Interviewer: The target is the Acb2/Tad1 hairpin domain-containing protein.

Target sequence: MDNQHRKVSGYRELNQDEIDLMNRIKAKGAELLQLQAELEQALMQQVRIKAANALENTSDHAEYERFCSAEPLRWASIGKTDIQTGLMALVRAVAQPAGV

Starting minibinder sequence: SDEGVKPTEAEYAAMEKNPVVLWRIAKFFYSRKSLRPKLIPILERVGRNTDSPVIKAVVEVQLEKVRKKVAEDAQ

This is the structural model for those sequences.
């Protein structure tokens, strides 16, 4: 039977093994993105605590400077983008669309 | 005299992007009782102008601290 709705640009019919693998890829990606979101929340809470402590306490100044200079929230954001890009590449490897 | 002590425009721009610079300048004003009240409008300006969620969070926490300290100083 011809699958006319499946002939929209860039689509091909996937077999069951490919469908199962794509669903596994999506599930693992969702888990990793959730962990990344938890990391961002933890880092934001840490910056609030450390900023409050560092204004008055000399021993907390060095830790605040170390934390901020490491730029952990910037690296967490880079990590989110790289995870999303990697997941898109894996999905594309399974789907094998025609074109760019 | 502390009457003319204020961040330059370049220092404001740096505070809006760099939490270490923000801390160093905030500490300078906070550490000196006569300058401490001036830190409030400085932090308010940085918080208004920054696009950084990190800087906004730091400003919020430091404003709470300095407002409390200024109130204590007046007692």
């Amino acid at each position: 039977m011809d699958n006319q709705h499946r002939k929209v640009s860039g689509y091909r019919e996937l077999n069951q093994d490919e469908i199962d693998l794509m669903n596994r890829i999506k599930a693992k990606g969702a888990e990793l993105l959730q962990l990344q979101a938890e990391l961002e929340q933890a880092l934001m809470q840490q910056v609030r605590i450390k900023a409050a402590n560092a204004l008055e306490n000399t021993s907390d100044h060095a830790e605040y400077e170390r934390f901020c200079s490491a730029e952990p929230l910037r690296w967490a954001s880079i990590g989110k983008t790289d995870i999303q890009t990697g997941l898109m590449a894996l999905v594309r490897a399974v789907a094998q669309p025609a074109g760019v | 005299s502390d009457e003319g002590v204020k961040p330059t425009e370049a220092e404001y721009a740096a505070m809006e992007k760099n939490p270490v610079v923000l801390w160093r300048i905030a500490k300078f004003f906070y550490s000196r009782k006569s300058l401490r009240p001036k830190l409030i409008p400085i932090l308010e300006r940085v918080g208004r102008n920054t696009d950084s969620p990190v800087i906004k969070a730091v400003v919020e926490v430091q404003l709470e601290k300095v407002r409390k300290k200024v109130a204590e100083d007046a007692q």

Designer: All structures and binding effects here are computed predictions, untested by experiment.

Interviewer: What happens when the binder's proline 41 goes to lysine and valine 54 to isoleucine?

Designer: Predicted binding is about the same, so the start remains the current lead. Position 41, in helix 3, makes no lasting target contact either way. In helix 4, isoleucine meets target Leu73 just as valine does.

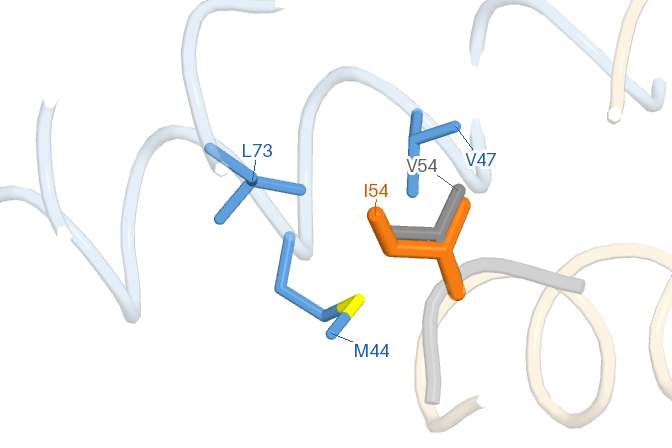
Valine 54 to isoleucine near target Met44, Val47 and Leu73, with the old side chain gray, the new orange and target residues blue. Each close-up shows one of several predicted models, with close polar atoms joined by dashes; only those that persist from model to model count as bonds in the text.

Interviewer: And valine 20 to phenylalanine with alanine 57 to glycine?

Designer: This mutant is a poorer predicted binder. Phe20, in helix 2, adds contact with target Cys68, but Gly57 hardly reaches target Arg48, where alanine rests. Binder Arg24 also loses its salt bridge to target Glu65. Either swap could be responsible.

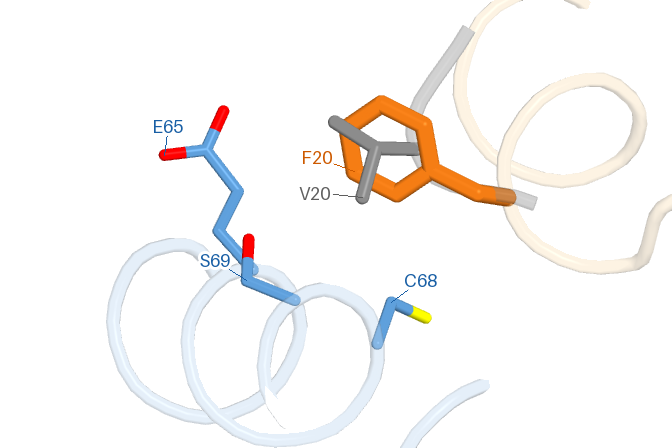
Valine 20 to phenylalanine beside target Glu65, Cys68 and Ser69.

Interviewer: What about lysine 27 to glutamine, valine 54 to lysine and lysine 65 to glutamate?

Designer: Predicted binding is far weaker, with no reliable placement on the target. Glu65 may repel target Glu56, the lysine's salt-bridge partner, while Lys54 would bring charge against the target's hydrophobic Leu73.

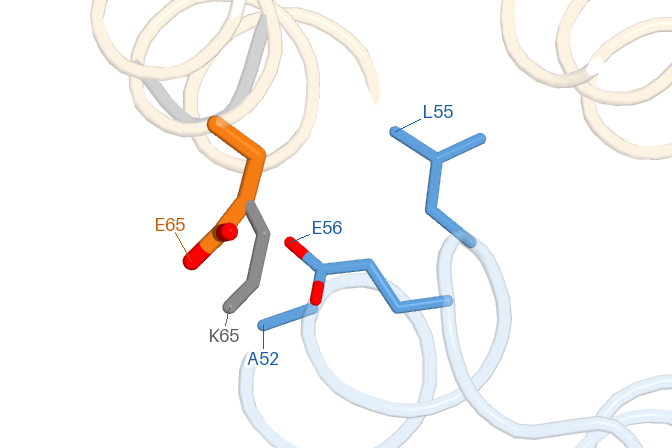
Lysine 65 to glutamate, overlaid on the lead's pose, near target Ala52, Leu55 and Glu56.

Interviewer: Tyrosine 30 to phenylalanine?

Designer: Predicted binding holds level, and the lead stays. This helix 2 ring still lies against target Leu55 and Glu56, so the hydroxyl's lost hydrogen bond to Glu56 seems dispensable.

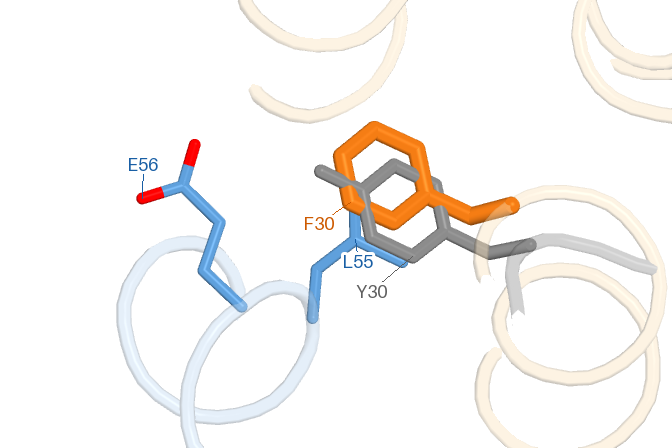
Tyrosine 30 to phenylalanine beside target Leu55 and Glu56.

Interviewer: Valine 58 to leucine?

Designer: That gives a far poorer predicted binder, whose position is uncertain. Valine sits in helix 4 against target Ala51, where there may be no room for an extra carbon.

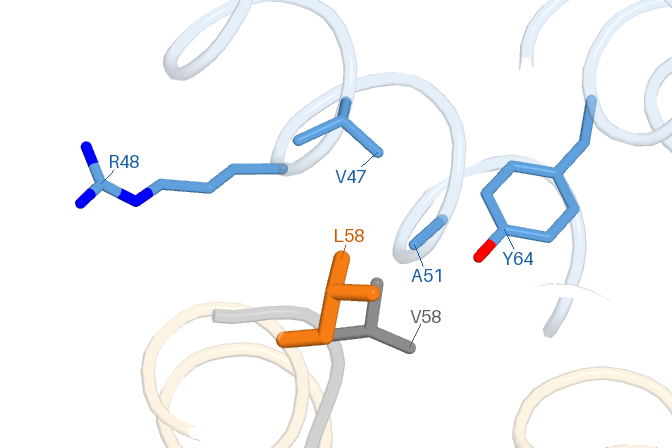
Valine 58 to leucine among target Val47, Arg48, Ala51 and Tyr64.

Interviewer: How about valine 20 to histidine, proline 53 to leucine and valine 54 to isoleucine?

Designer: Predicted binding is weaker. His20 gains hydrogen bonds to target Glu65 and Ser69, but binder Arg24 loses its salt bridge, perhaps an unfavorable trade. Contacts at positions 53 and 54 are unchanged.

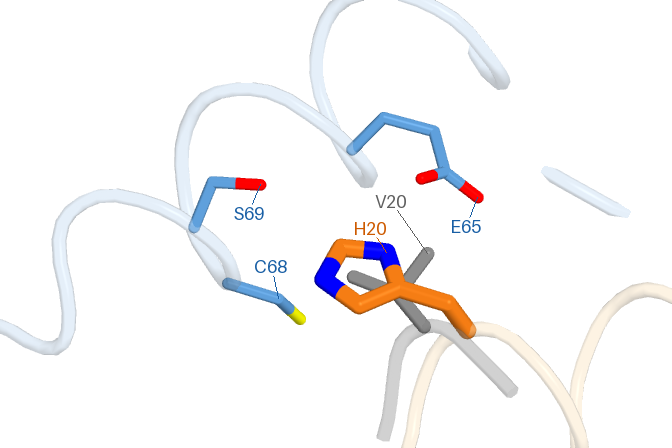
Valine 20 to histidine near target Glu65, Cys68 and Ser69.

Interviewer: Valine 61 to alanine?

Designer: Predicted binding is stronger, making this the current lead. Alanine, in helix 4, keeps contact with target Arg48 but drops Ala52, and binder Lys65 loses its salt bridge. Those losses don't explain the gain, though a smaller side chain may let the helices fit more comfortably.

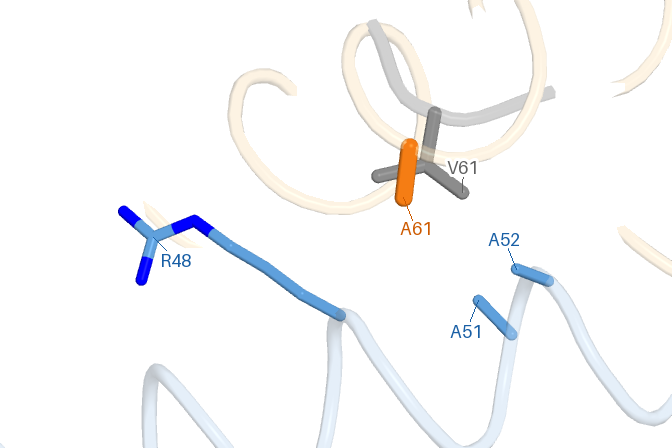
Valine 61 to alanine facing target Arg48, Ala51 and Ala52.

Interviewer: Proline 19 to tryptophan with alanine 61 to glutamine?

Designer: The mutant is a much poorer predicted binder, without a dependable pose. In the lead, Pro19 touches target Cys68 and makes a backbone hydrogen bond to Tyr64, while Ala61 meets target Arg48. Either larger replacement could crowd the interface.

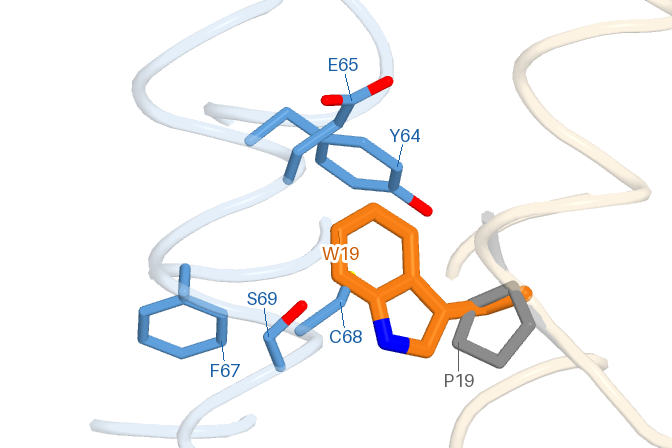
Proline 19 to tryptophan, overlaid on the lead's pose, near target Tyr64, Glu65 and Cys68.

Interviewer: What of valine 20 to glycine, valine 58 to alanine and lysine 65 to glutamine?

Designer: Predicted binding is much weaker. Gly20 gives up target Cys68, and Ala58 only grazes target Ala51. Gln65 gains a hydrogen bond to target Glu56, apparently too little to offset the lost packing.

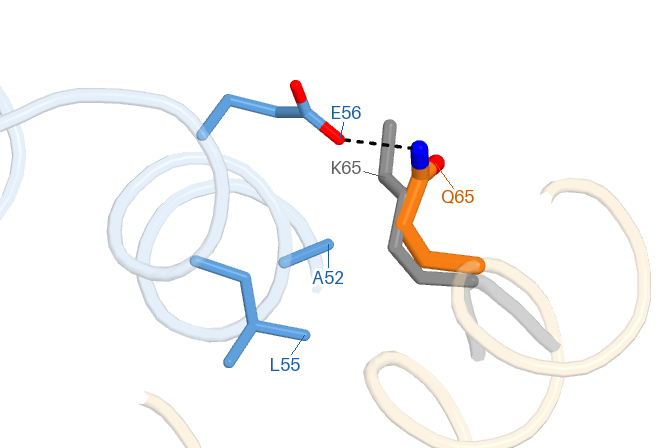
Lysine 65 to glutamine beside target Ala52, Leu55 and Glu56.

Interviewer: Glutamine 62 to phenylalanine with lysine 69 to alanine?

Designer: This is a better predicted binder and becomes the current lead. Phe62 covers target Ala51 as well as Leu55, and binder Val58 now reaches target Tyr64. Position 69 loses only a glancing contact with target Glu56. Added hydrophobic packing may help, but both helix 4 swaps come together.

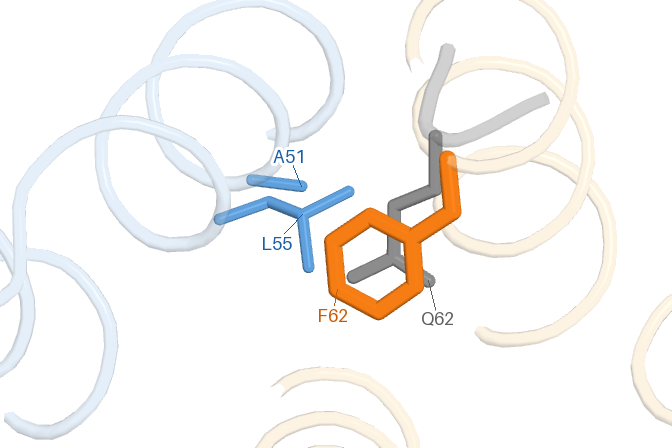
Glutamine 62 to phenylalanine beside target Ala51 and Leu55.

Interviewer: Tryptophan 23 to phenylalanine, lysine 27 to arginine and alanine 57 to glutamate?

Designer: Predicted binding is essentially unchanged, so none is kept. The smaller ring in helix 2 still meets target Ala54, His61 and Tyr64 but loses a hydrogen bond. Arg27 trades target Leu55 for His61, and Glu57 forms a salt bridge with target Arg48. Gains and losses may cancel.

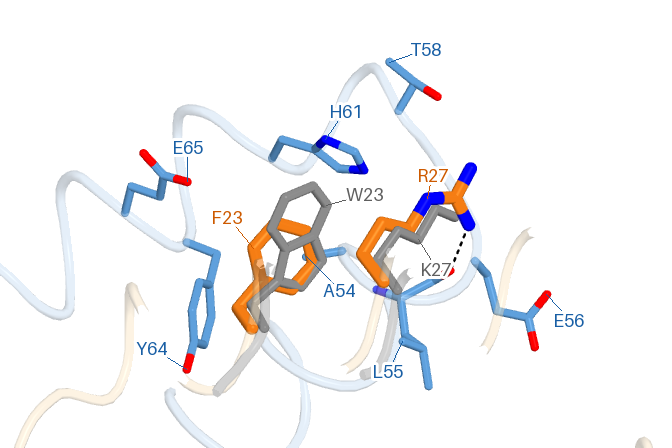
Tryptophan 23 to phenylalanine and lysine 27 to arginine near target Ala54, Leu55, His61 and Tyr64.

Interviewer: Phenylalanine 62 to glutamine with alanine 69 to arginine?

Designer: Binding is predicted to be weaker. Arg69 pairs with target Glu56, but position 62 lets go of target Ala51, and Val58 of target Tyr64. The salt bridge seems not to compensate.

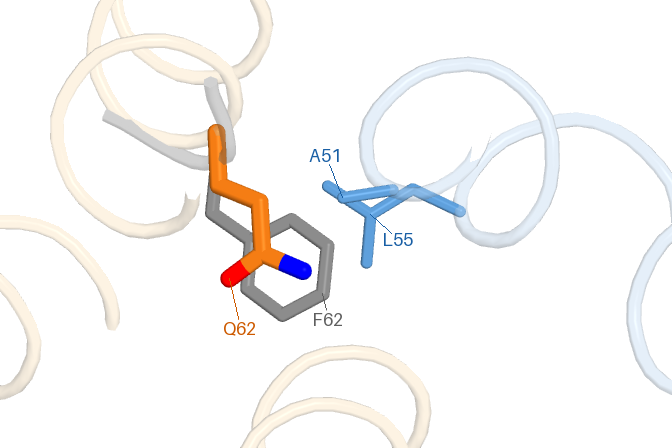
Phenylalanine 62 to glutamine beside target Ala51 and Leu55.

Interviewer: Alanine 57 to tyrosine?

Designer: It makes a far poorer predicted binder. The ring lies against target Met44 instead of Arg48, suggesting it cannot fit where alanine sits.

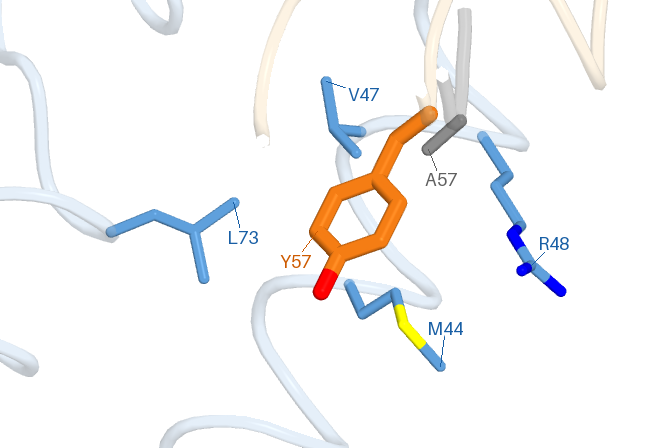
Alanine 57 to tyrosine among target Met44, Val47, Arg48 and Leu73.

Interviewer: And alanine 69 to arginine alone?

Designer: Predicted binding is similar, so alanine stays. Arginine merely brushes target Glu56. This points to the loss of Phe62 as the cost in the earlier double mutant.

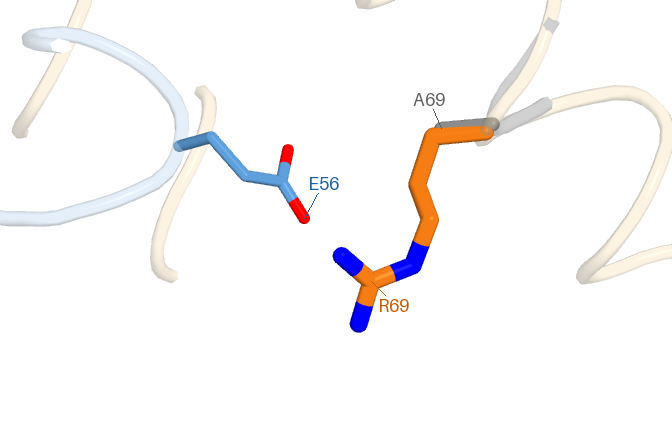
Alanine 69 to arginine near target Glu56.

Interviewer: What about tryptophan 23 to glycine, phenylalanine 62 to glutamine and lysine 65 to alanine?

Designer: Predicted binding is stronger, and all three carry forward in the current lead. Gly23 and Ala65 lose most of their contact. Gln62 touches target Ala51 and Leu55, this time hydrogen bonding to Ala51's backbone. Binder Arg24 regains its salt bridge, and Lys27 shifts from target Leu55 to His61. Removing bulk may allow a fit that suits glutamine, but no single swap can be credited.

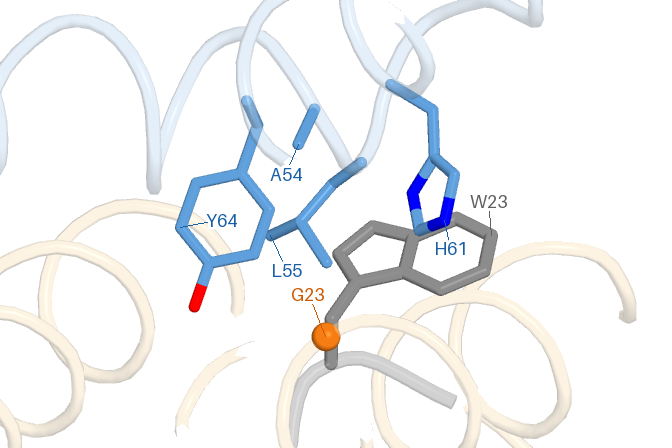
Tryptophan 23 to glycine near target Ala54, Leu55, His61 and Tyr64.

Interviewer: Valine 20 to serine, lysine 27 to glutamate and alanine 57 to arginine?

Designer: This mutant is a much poorer predicted binder, with no convincing docked arrangement. Arg57 could repel target Arg48, while Ser20 and Glu27 may disturb the lead's contacts with target Glu65 and His61.

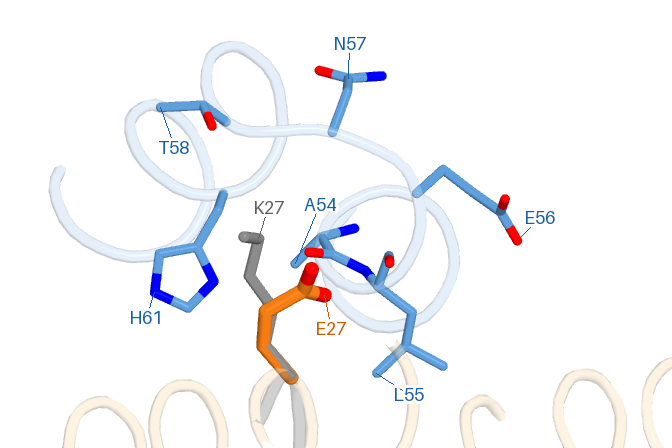
Lysine 27 to glutamate, overlaid on the lead's pose, near target Leu55, Glu56 and His61.

Interviewer: Tyrosine 30 to valine, proline 53 to valine and alanine 61 to asparagine?

Designer: Predicted binding comes out weaker. Val30 keeps target Leu55 but loses Glu56. Although Val53 gains target Met44 and Asn61 retains target Arg48, binder Val54 and Ala57 lose their packing, so the cost may be spread out.

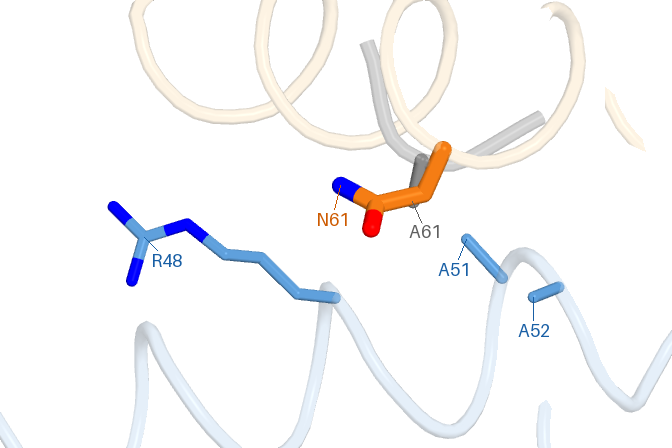
Alanine 61 to asparagine facing target Arg48, Ala51 and Ala52.

Interviewer: Lysine 27 to isoleucine, valine 58 to leucine and alanine 61 to methionine?

Designer: Binding is expected to be far weaker. Ile27 adds target Ala54 and Leu55, but Leu58 moves from target Ala51 and Tyr64 to Val47. Met61 leaves target Arg48 for Ala51, Ala52 and Leu55, and binder Gln62 loses its hydrogen bond. Crowding along helix 4 is plausible, given how Leu58 fares alone.

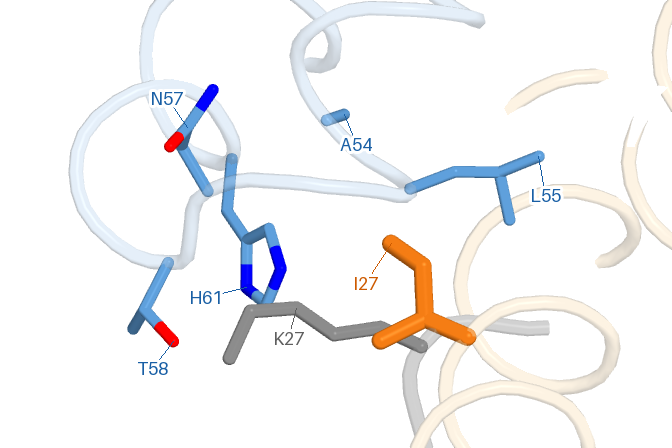
Lysine 27 to isoleucine near target Ala54, Leu55 and His61.

Interviewer: Which design ranks highest overall?

Designer: The lead carrying tryptophan 23 to glycine, valine 61 to alanine, lysine 65 to alanine and lysine 69 to alanine. It is a far better predicted binder than the start, with a confidently modeled interface.

Its sequence: SDEGVKPTEAEYAAMEKNPVVLGRIAKFFYSRKSLRPKLIPILERVGRNTDSPVIKAVVEAQLEAVRKAVAEDAQ

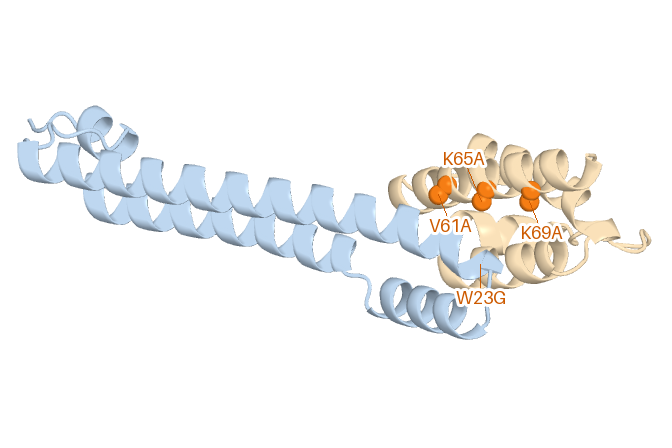
The final complex, with the target pale blue, the binder pale orange and side chains differing from the start as orange spheres.

Interviewer: So what does this target want from a binder?

Designer: The predictions favor a compact, nonpolar face on helix 4: Val54 against target Leu73, Ala57 and Ala61 against target Arg48, and Val58 against target Ala51 and Tyr64. Position 62 covers target Ala51 and Leu55, with phenylalanine or hydrogen-bonding glutamine preferred depending on the accompanying swaps.

On helix 2, the favored design sets Pro19 against target Cys68, Val20 and positively charged Arg24 against target Glu65, Lys27 against target His61, and an aromatic ring at 30 against target Leu55 and Glu56. Large side chains at binder positions 23, 65 and 69 appear unnecessary.

The clearest things to avoid are leucine at 58 and tyrosine at 57. Combined swaps also caution against enlarging 61, trimming 20 and 58 together, or placing like charges opposite target Arg48 and Glu56.